Client: My target is a Microbulbifer protein with an antitoxin Xre-like helix-turn-helix domain.

Target: MAIPAHAPQVSEDQVLLEAVLNTADHLGFKKKELSEIIHLDERTLRRRSGLAPQSAEGQLALLLVRAYRSAFVLMGGEEGARTWFATANRAL

Starting minibinder: SIIDFFAAPDGGLAKFFEKLSKETQLEILERMRRDLEELERQSGAKELIARQAKAAREAIKKLKSQ

The predicted pose of the binder on its target:
């Protein structure tokens, strides 16, 4: 690809990658856990400059980011969203 | 209520949650459930996402029964 098909100030690919990394950080997911969820190994995650929304990995990332934002609204912030995800993970 | 299902008593969550109408809570929960179920299906991350999707389904069921 010689020239991007669309070129906002920051590409959609860069925005999505930042969003999913920030989401994982806010929720306390380790890189390994994020790798399992979106099907990208840790080394690829570190080296990537973007994550295409239309890719399989990008679609998984979008779903996680959207779920986080829903939890954020329901629970009144990042602490609440983190608690919701942590509580669900520890359901015994 | 959904607050009892998800939140610790003193985290500030109850304050924000209490301001949302039942209709708004359901709308957001249904959206979250849908996204988590699709993530579960596509990702195959059985343990981490499946429990989250199940929790969302149960929260919706409980809220509708009230």
């Amino acid at each position: 690809m010689a020239i991007p098909a669309h070129a906002p100030q920051v590409s959609e690919d860069q925005v999505l990658l930042e969003a999913v990394l920030n989401t994982a950080d806010h929720l306390g997911f380790k890189k390994k856990e994020l790798s399992e969820i979106i099907h990208l190994d840790e080394r690829t995650l570190r080296r990537r400059s973007g994550l295409a929304p239309q890719s399989a990995e990008g679609q998984l990332a979008l779903l996680l980011v959207r779920a986080y934002r829903s939890a954020f609204v329901l629970m009144g912030g990042e602490e609440g969203a983190r608690t919701w995800f942590a509580t669900a993970n520890r359901a015994l | 209520s959904i607050i009892d299902f998800f939140a610790a008593p003193d985290g500030g969550l109850a304050k924000f949650f209490e301001k949302l109408s039942k209709e708004t809570q359901l709308e957001i929960l249904e959206r979250m459930r849908r996204d988590l179920e699709e993530l579960e299906r596509q990702s195959g991350a059985k343990e981490l996402i499946a429990r989250q999707a199940k929790a969302a389904r149960e929260a919706i069921k409980k809220l509708k029964s009230q």

Where is the site?

Consultant: It is a mostly helical, hydrophobic surface including target I37, L63, L74, W84 and F85, alongside charged R66. None of these binders has been made or assayed; structures and outcomes alike are computed. Each candidate is compared with the template, the best design so far.

Client: What do M32F, Q42F and A55V do together?

Consultant: Binder M32 lies against target A67, S70, A71 and W84, while binder Q42 grazes target L60 and binder A55 meets target W84. Predicted affinity is lower. Binder F32 adds target L74, but V55 loses its contact and the binder shifts. Crowding is plausible, though no swap is isolated.

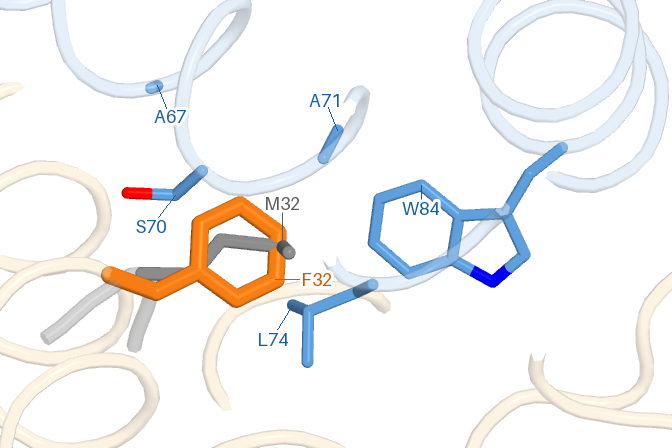
M32F beside target A67, S70, A71, L74 and W84, with the old side chain gray, the new orange and target residues blue. These views use one predicted model apiece and draw its polar contacts as dashes; only those that persist from model to model count as bonds in the text.

Client: And L48Y?

Consultant: Binder L48 touches target I37. Predicted affinity is about unchanged, so the template stays. Tyrosine adds target F29 and N89, but the binder moves and its L36, Q52 and A56 leave target W84, perhaps cancelling the gain.

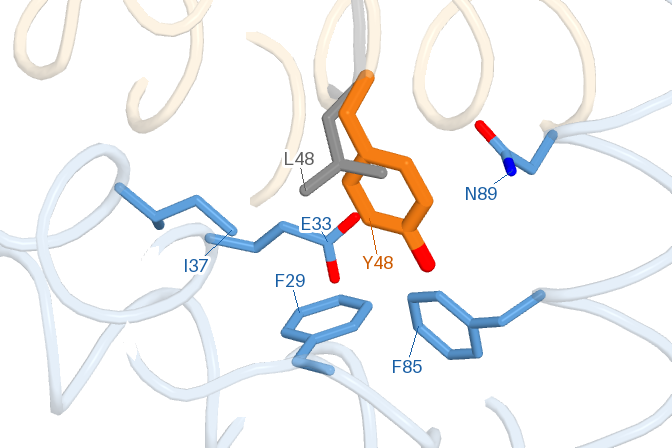
L48Y with target F29, I37 and N89.

Client: What about A14G?

Consultant: Binder A14, in a loop, has no lasting target contact. The swap is predicted to strengthen binding and enters the template. Glycine only brushes target G76, so its backbone freedom may be what helps.

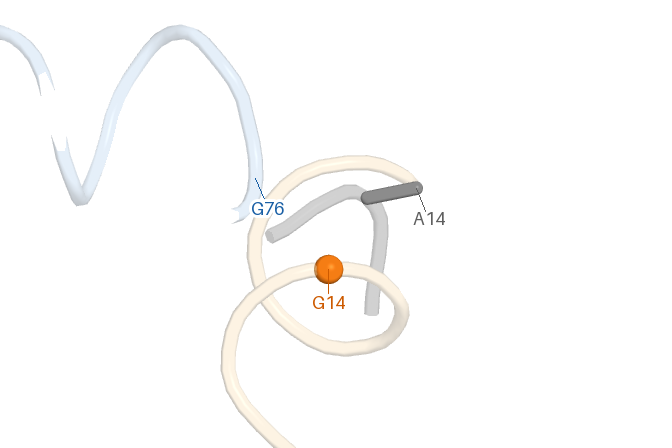
A14G near target G76, with the old binder overlaid on the new pose.

Client: M32V?

Consultant: Binder M32 now touches target S70, A71, W84 and F85. Predicted affinity is much lower. Valine hardly reaches target A67 and A71, and the binder shifts. A short, branched side chain probably cannot fill the space that flexible methionine does.

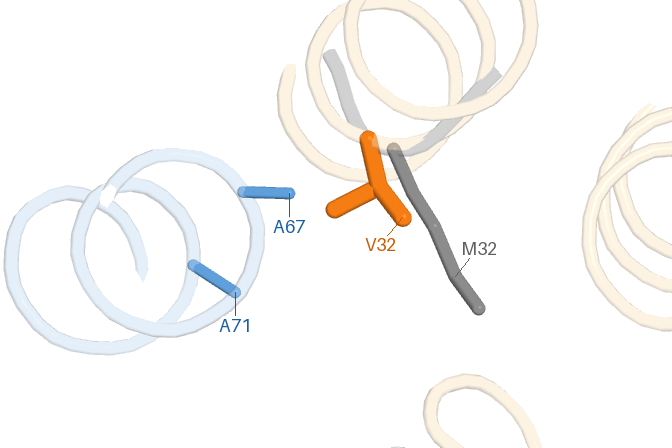
M32V near target A67 and A71, with the old binder overlaid.

Client: How does D35S fare?

Consultant: Binder D35 rests against target L63 and forms a salt bridge with target R66. Serine is predicted to weaken binding greatly. It touches only target A67, in an altered pose. Losing the negative charge near the arginine is the likely cost.

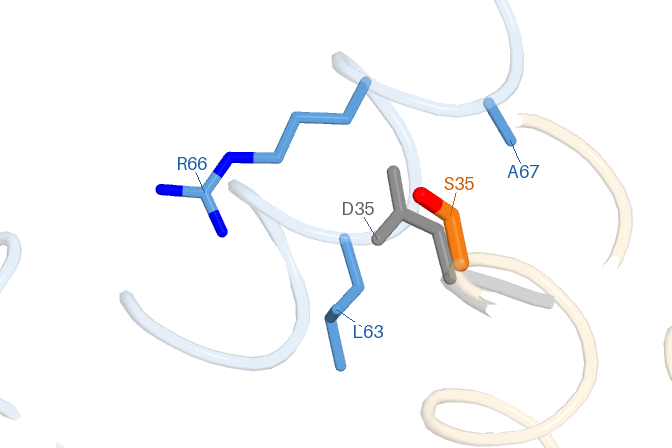
D35S with target L63, R66 and A67.

Client: And P9I?

Consultant: Binder P9, in helix 1, makes no stable target contact. Predicted affinity is higher, and this candidate becomes the template. Isoleucine makes none here either, though binder M32 regains target A67. Removing proline may steady the helix.

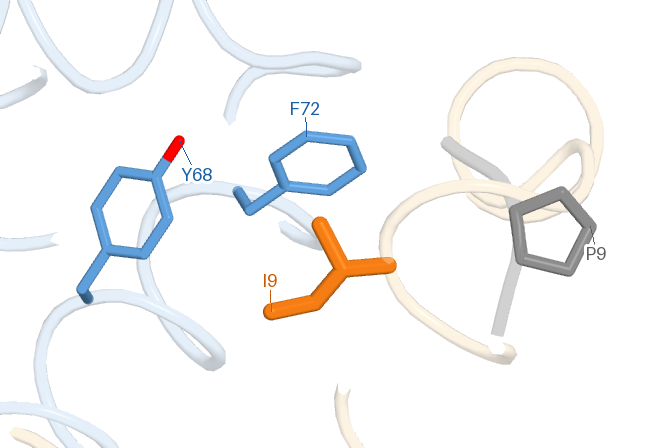
P9I near target Y68 and F72, with the old binder overlaid.

Client: What of L13R, L48Y and I49F together?

Consultant: Binder L13, in a loop, now has no steady partner. In helix 3, binder L48 meets target F29 and I37, and binder I49 meets target I37. The trio is predicted to strengthen binding and is carried forward.

The arginine stays unengaged. Tyrosine nestles among target F29, F85, A88, N89 and L92, hydrogen-bonding to the F85 backbone, while phenylalanine spans target I37 and L64. The rings may fill this hydrophobic patch jointly, but L48Y alone is neutral on the starting design, and no single swap can take the credit.

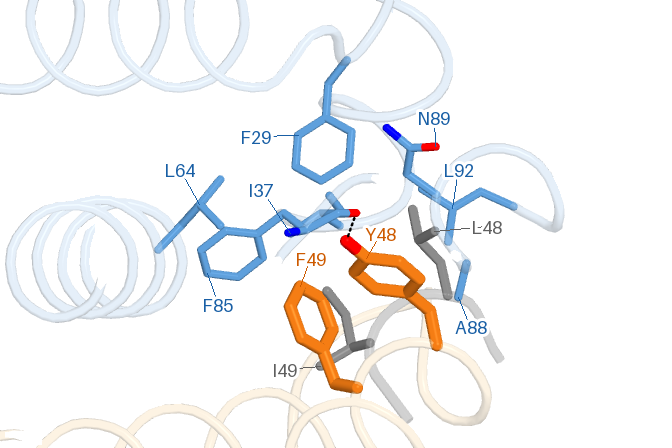
L48Y and I49F with target F29, I37, L64, F85, A88, N89 and L92.

Client: E38R?

Consultant: Binder E38 leans on target L63. Predicted affinity hardly moves, and the template stays. Arginine keeps that contact, probably through its carbon chain, despite bringing a like charge near target R66.

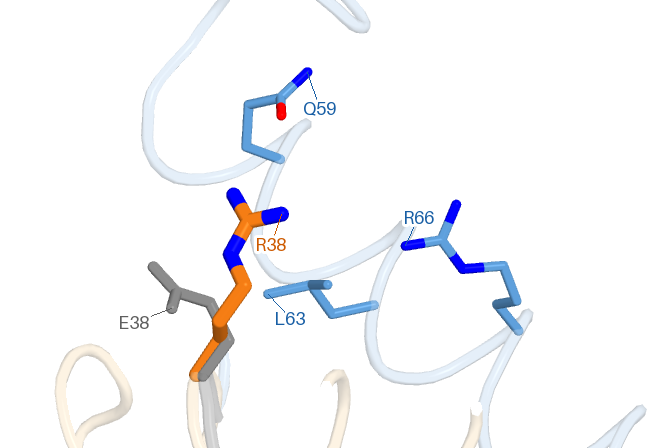
E38R with target Q59, L63 and R66.

Client: How about F16R, L36F and Y48E?

Consultant: Binder F16 covers target M75 and G76, binder L36 touches target F85, and binder Y48 fills the patch around target F29. This candidate's predicted affinity is lower. The new phenylalanine adds target A67 and W84, but arginine disengages and glutamate makes only a hydrogen bond to target N89. Trading rings for charges at hydrophobic surfaces probably hurts, though the effects cannot be separated.

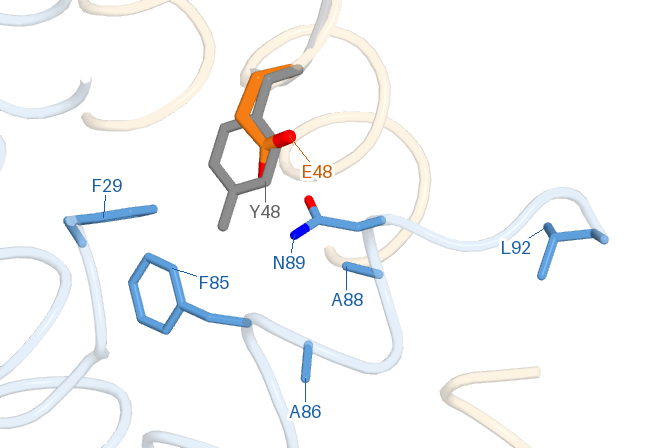
Y48E with target F29, F85, N89 and L92.

Client: And F49Y, Q52R and A56L?

Consultant: Binder F49 contacts target I37 and L64, while binder Q52 hydrogen-bonds to target W84, which binder A56 also touches. These swaps are predicted to weaken binding sharply. No reliable arrangement emerges, so new contacts are unknown. A buried hydroxyl or crowding at the tryptophan could be responsible.

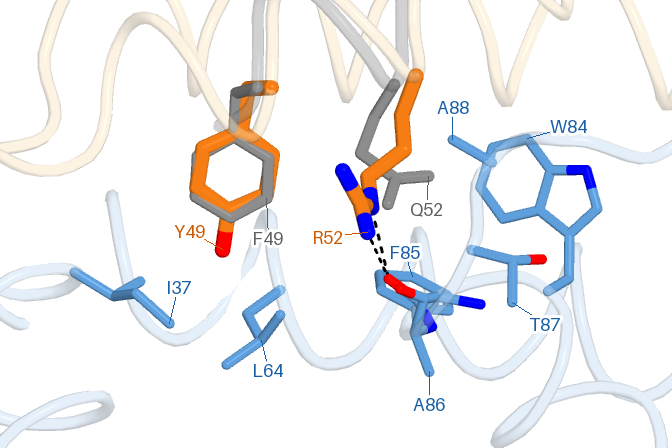
Q52R and F49Y with target I37, L64, W84 and F85.

Client: What does S43Y do?

Consultant: Binder S43, in the loop between helices 2 and 3, touches target I37. Predicted affinity is far lower. Tyrosine finds no steady partner, and binder G44 loses its backbone hydrogen bond with target E36. The ring may be too bulky for this turn.

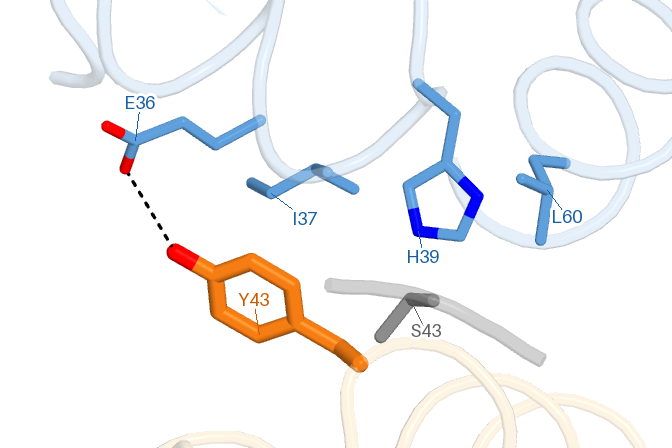
S43Y with target E36, I37, H39 and L60.

Client: Q42Y?

Consultant: Binder Q42 touches target L60, and its backbone hydrogen-bonds to target H39. Predicted affinity is similar, so glutamine stays. Tyrosine loses the leucine contact but keeps the backbone bond, which may explain the tolerance.

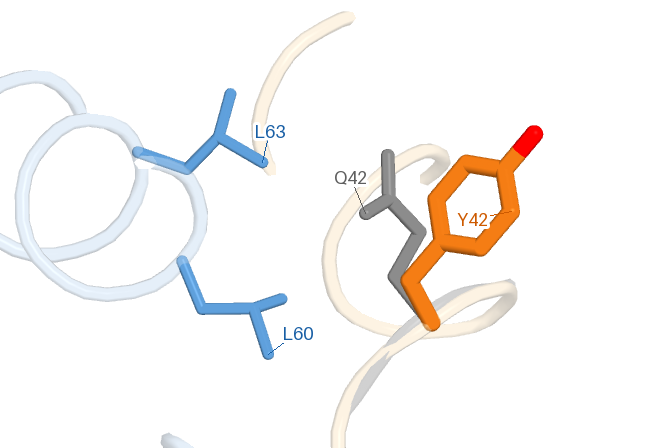
Q42Y with target L60 and L63.

Client: What about F16L, Y48R and F49Y?

Consultant: These binder rings lie against target M75, F85 and I37 respectively, among other residues. Predicted affinity is much lower, and the placement is too uncertain to read contacts. Both candidates containing F49Y behave this way, which casts suspicion on it without isolating it.

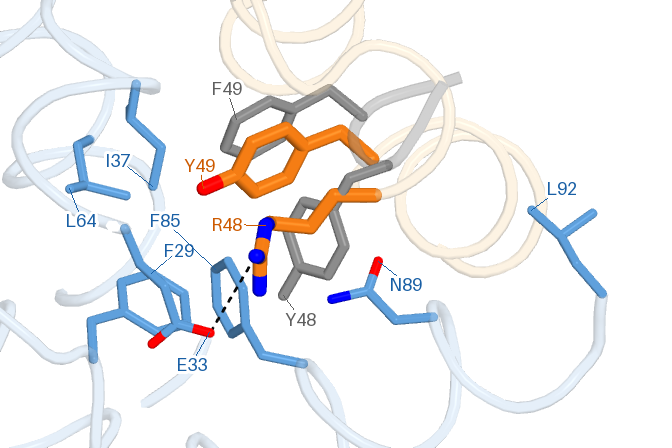
Y48R and F49Y with target F29, I37, L64 and F85.

Client: And E38I?

Consultant: Binder E38 contacts target L63. The swap leaves predicted binding about level and is not kept. Isoleucine holds the same contact, again suggesting that charge matters little here.

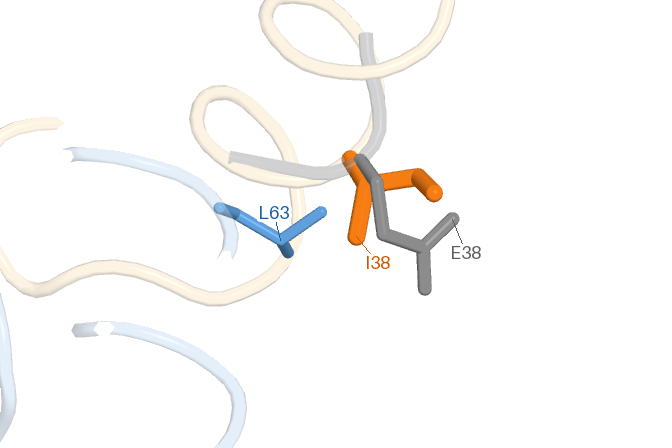
E38I beside target L63.

Client: S43Q?

Consultant: Binder S43 sits against target I37. Predicted affinity is essentially unchanged, and the template stays. Glutamine loses that contact, and binder G44 loses its hydrogen bonds to target E36 and H39. Losing the E36 bond therefore seems insufficient to explain S43Y.

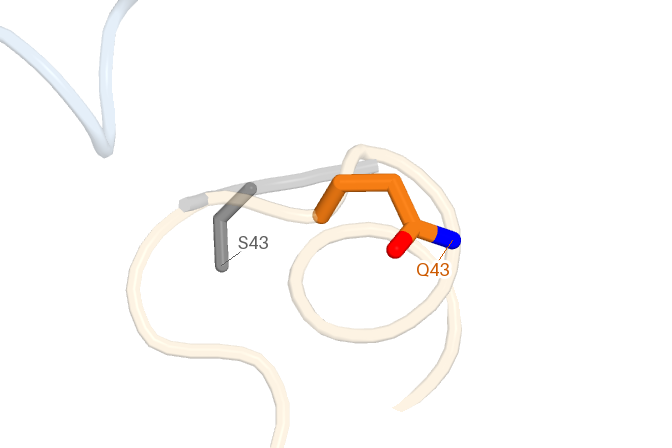
S43Q with the old binder overlaid and no target residue close enough to draw.

Client: How does I2L fare?

Consultant: Binder I2, in helix 1, touches target W84. Predicted binding is about the same, so isoleucine remains. Leucine drops the contact, suggesting that it contributes little.

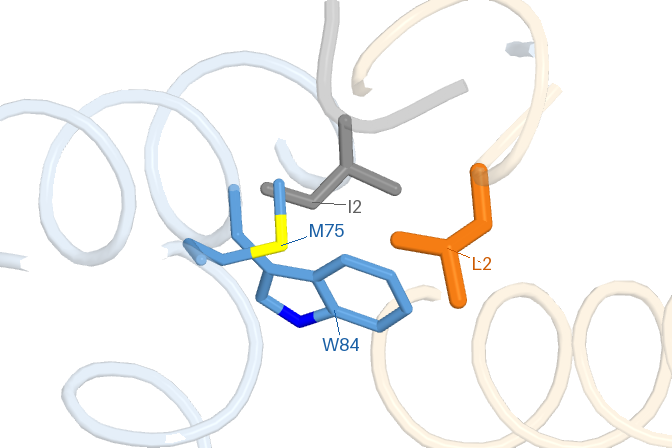
I2L near target M75 and W84, with the old binder overlaid.

Client: And D35E?

Consultant: Binder D35 meets target L63 and pairs with target R66. Predicted affinity is comparable, and aspartate stays. In a shifted pose, glutamate still touches target R66, without the salt bridge, and hydrogen-bonds to target S70 and the A67 backbone. Those bonds may compensate.

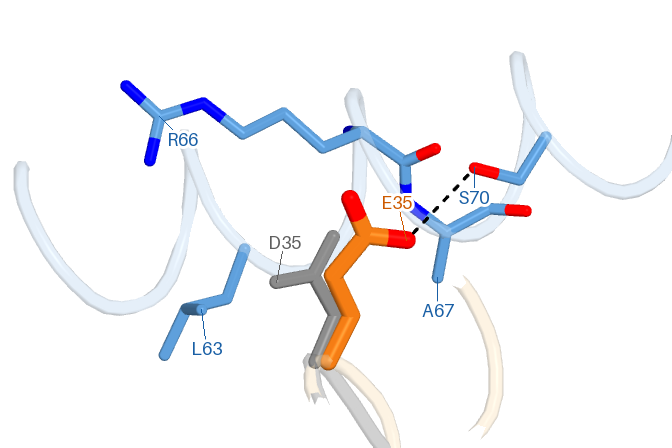
D35E with target L63, R66, A67 and S70.

Client: S43M?

Consultant: Binder S43 touches target I37. Methionine is predicted to weaken binding. It has no lasting contact, and binder G44 loses its bonds to target E36 and H39. Glutamine loses those too without penalty, so the contacts do not explain the difference.

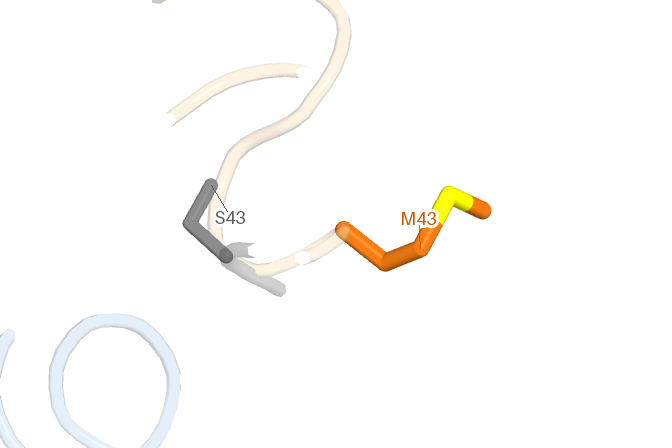
S43M with the old binder overlaid and no target residue close enough to draw.

Client: Which design comes out best?

Consultant: The template carrying P9I, L13R, A14G, L48Y and I49F. Its predicted affinity is much higher than the starting design's, and its interface is modelled with confidence.

Final sequence: SIIDFFAAIDGGRGKFFEKLSKETQLEILERMRRDLEELERQSGAKEYFARQAKAAREAIKKLKSQ

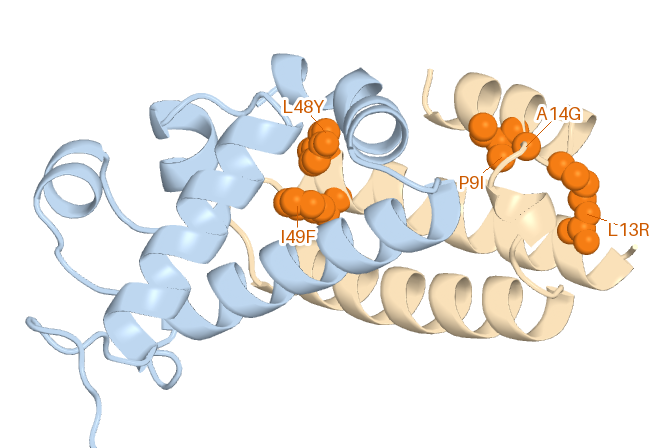
The final complex, with the target pale blue, the binder pale orange and side chains that differ from the start as orange spheres.

Client: So what does this target want from a binder?

Consultant: In binder helix 2, the predictions favor a long, flexible hydrophobic residue at 32, against target A71 and W84, and an acidic one at 35, near target R66. In helix 3, they favor binder Y48 and F49 together, over target F29, I37, L64 and F85, with binder Q52 and small A56 beside target W84, although that evidence comes from combined swaps. At the binder's periphery, they prefer isoleucine to proline at 9 and glycine to alanine at 14, while positions 2, 38 and 42 tolerate the single swaps tried.

They argue against valine at binder position 32, serine at 35, and tyrosine or methionine at 43, where polar serine or glutamine suits. They also disfavor the combinations that put a charge at binder position 48 or a hydroxyl on the ring at 49.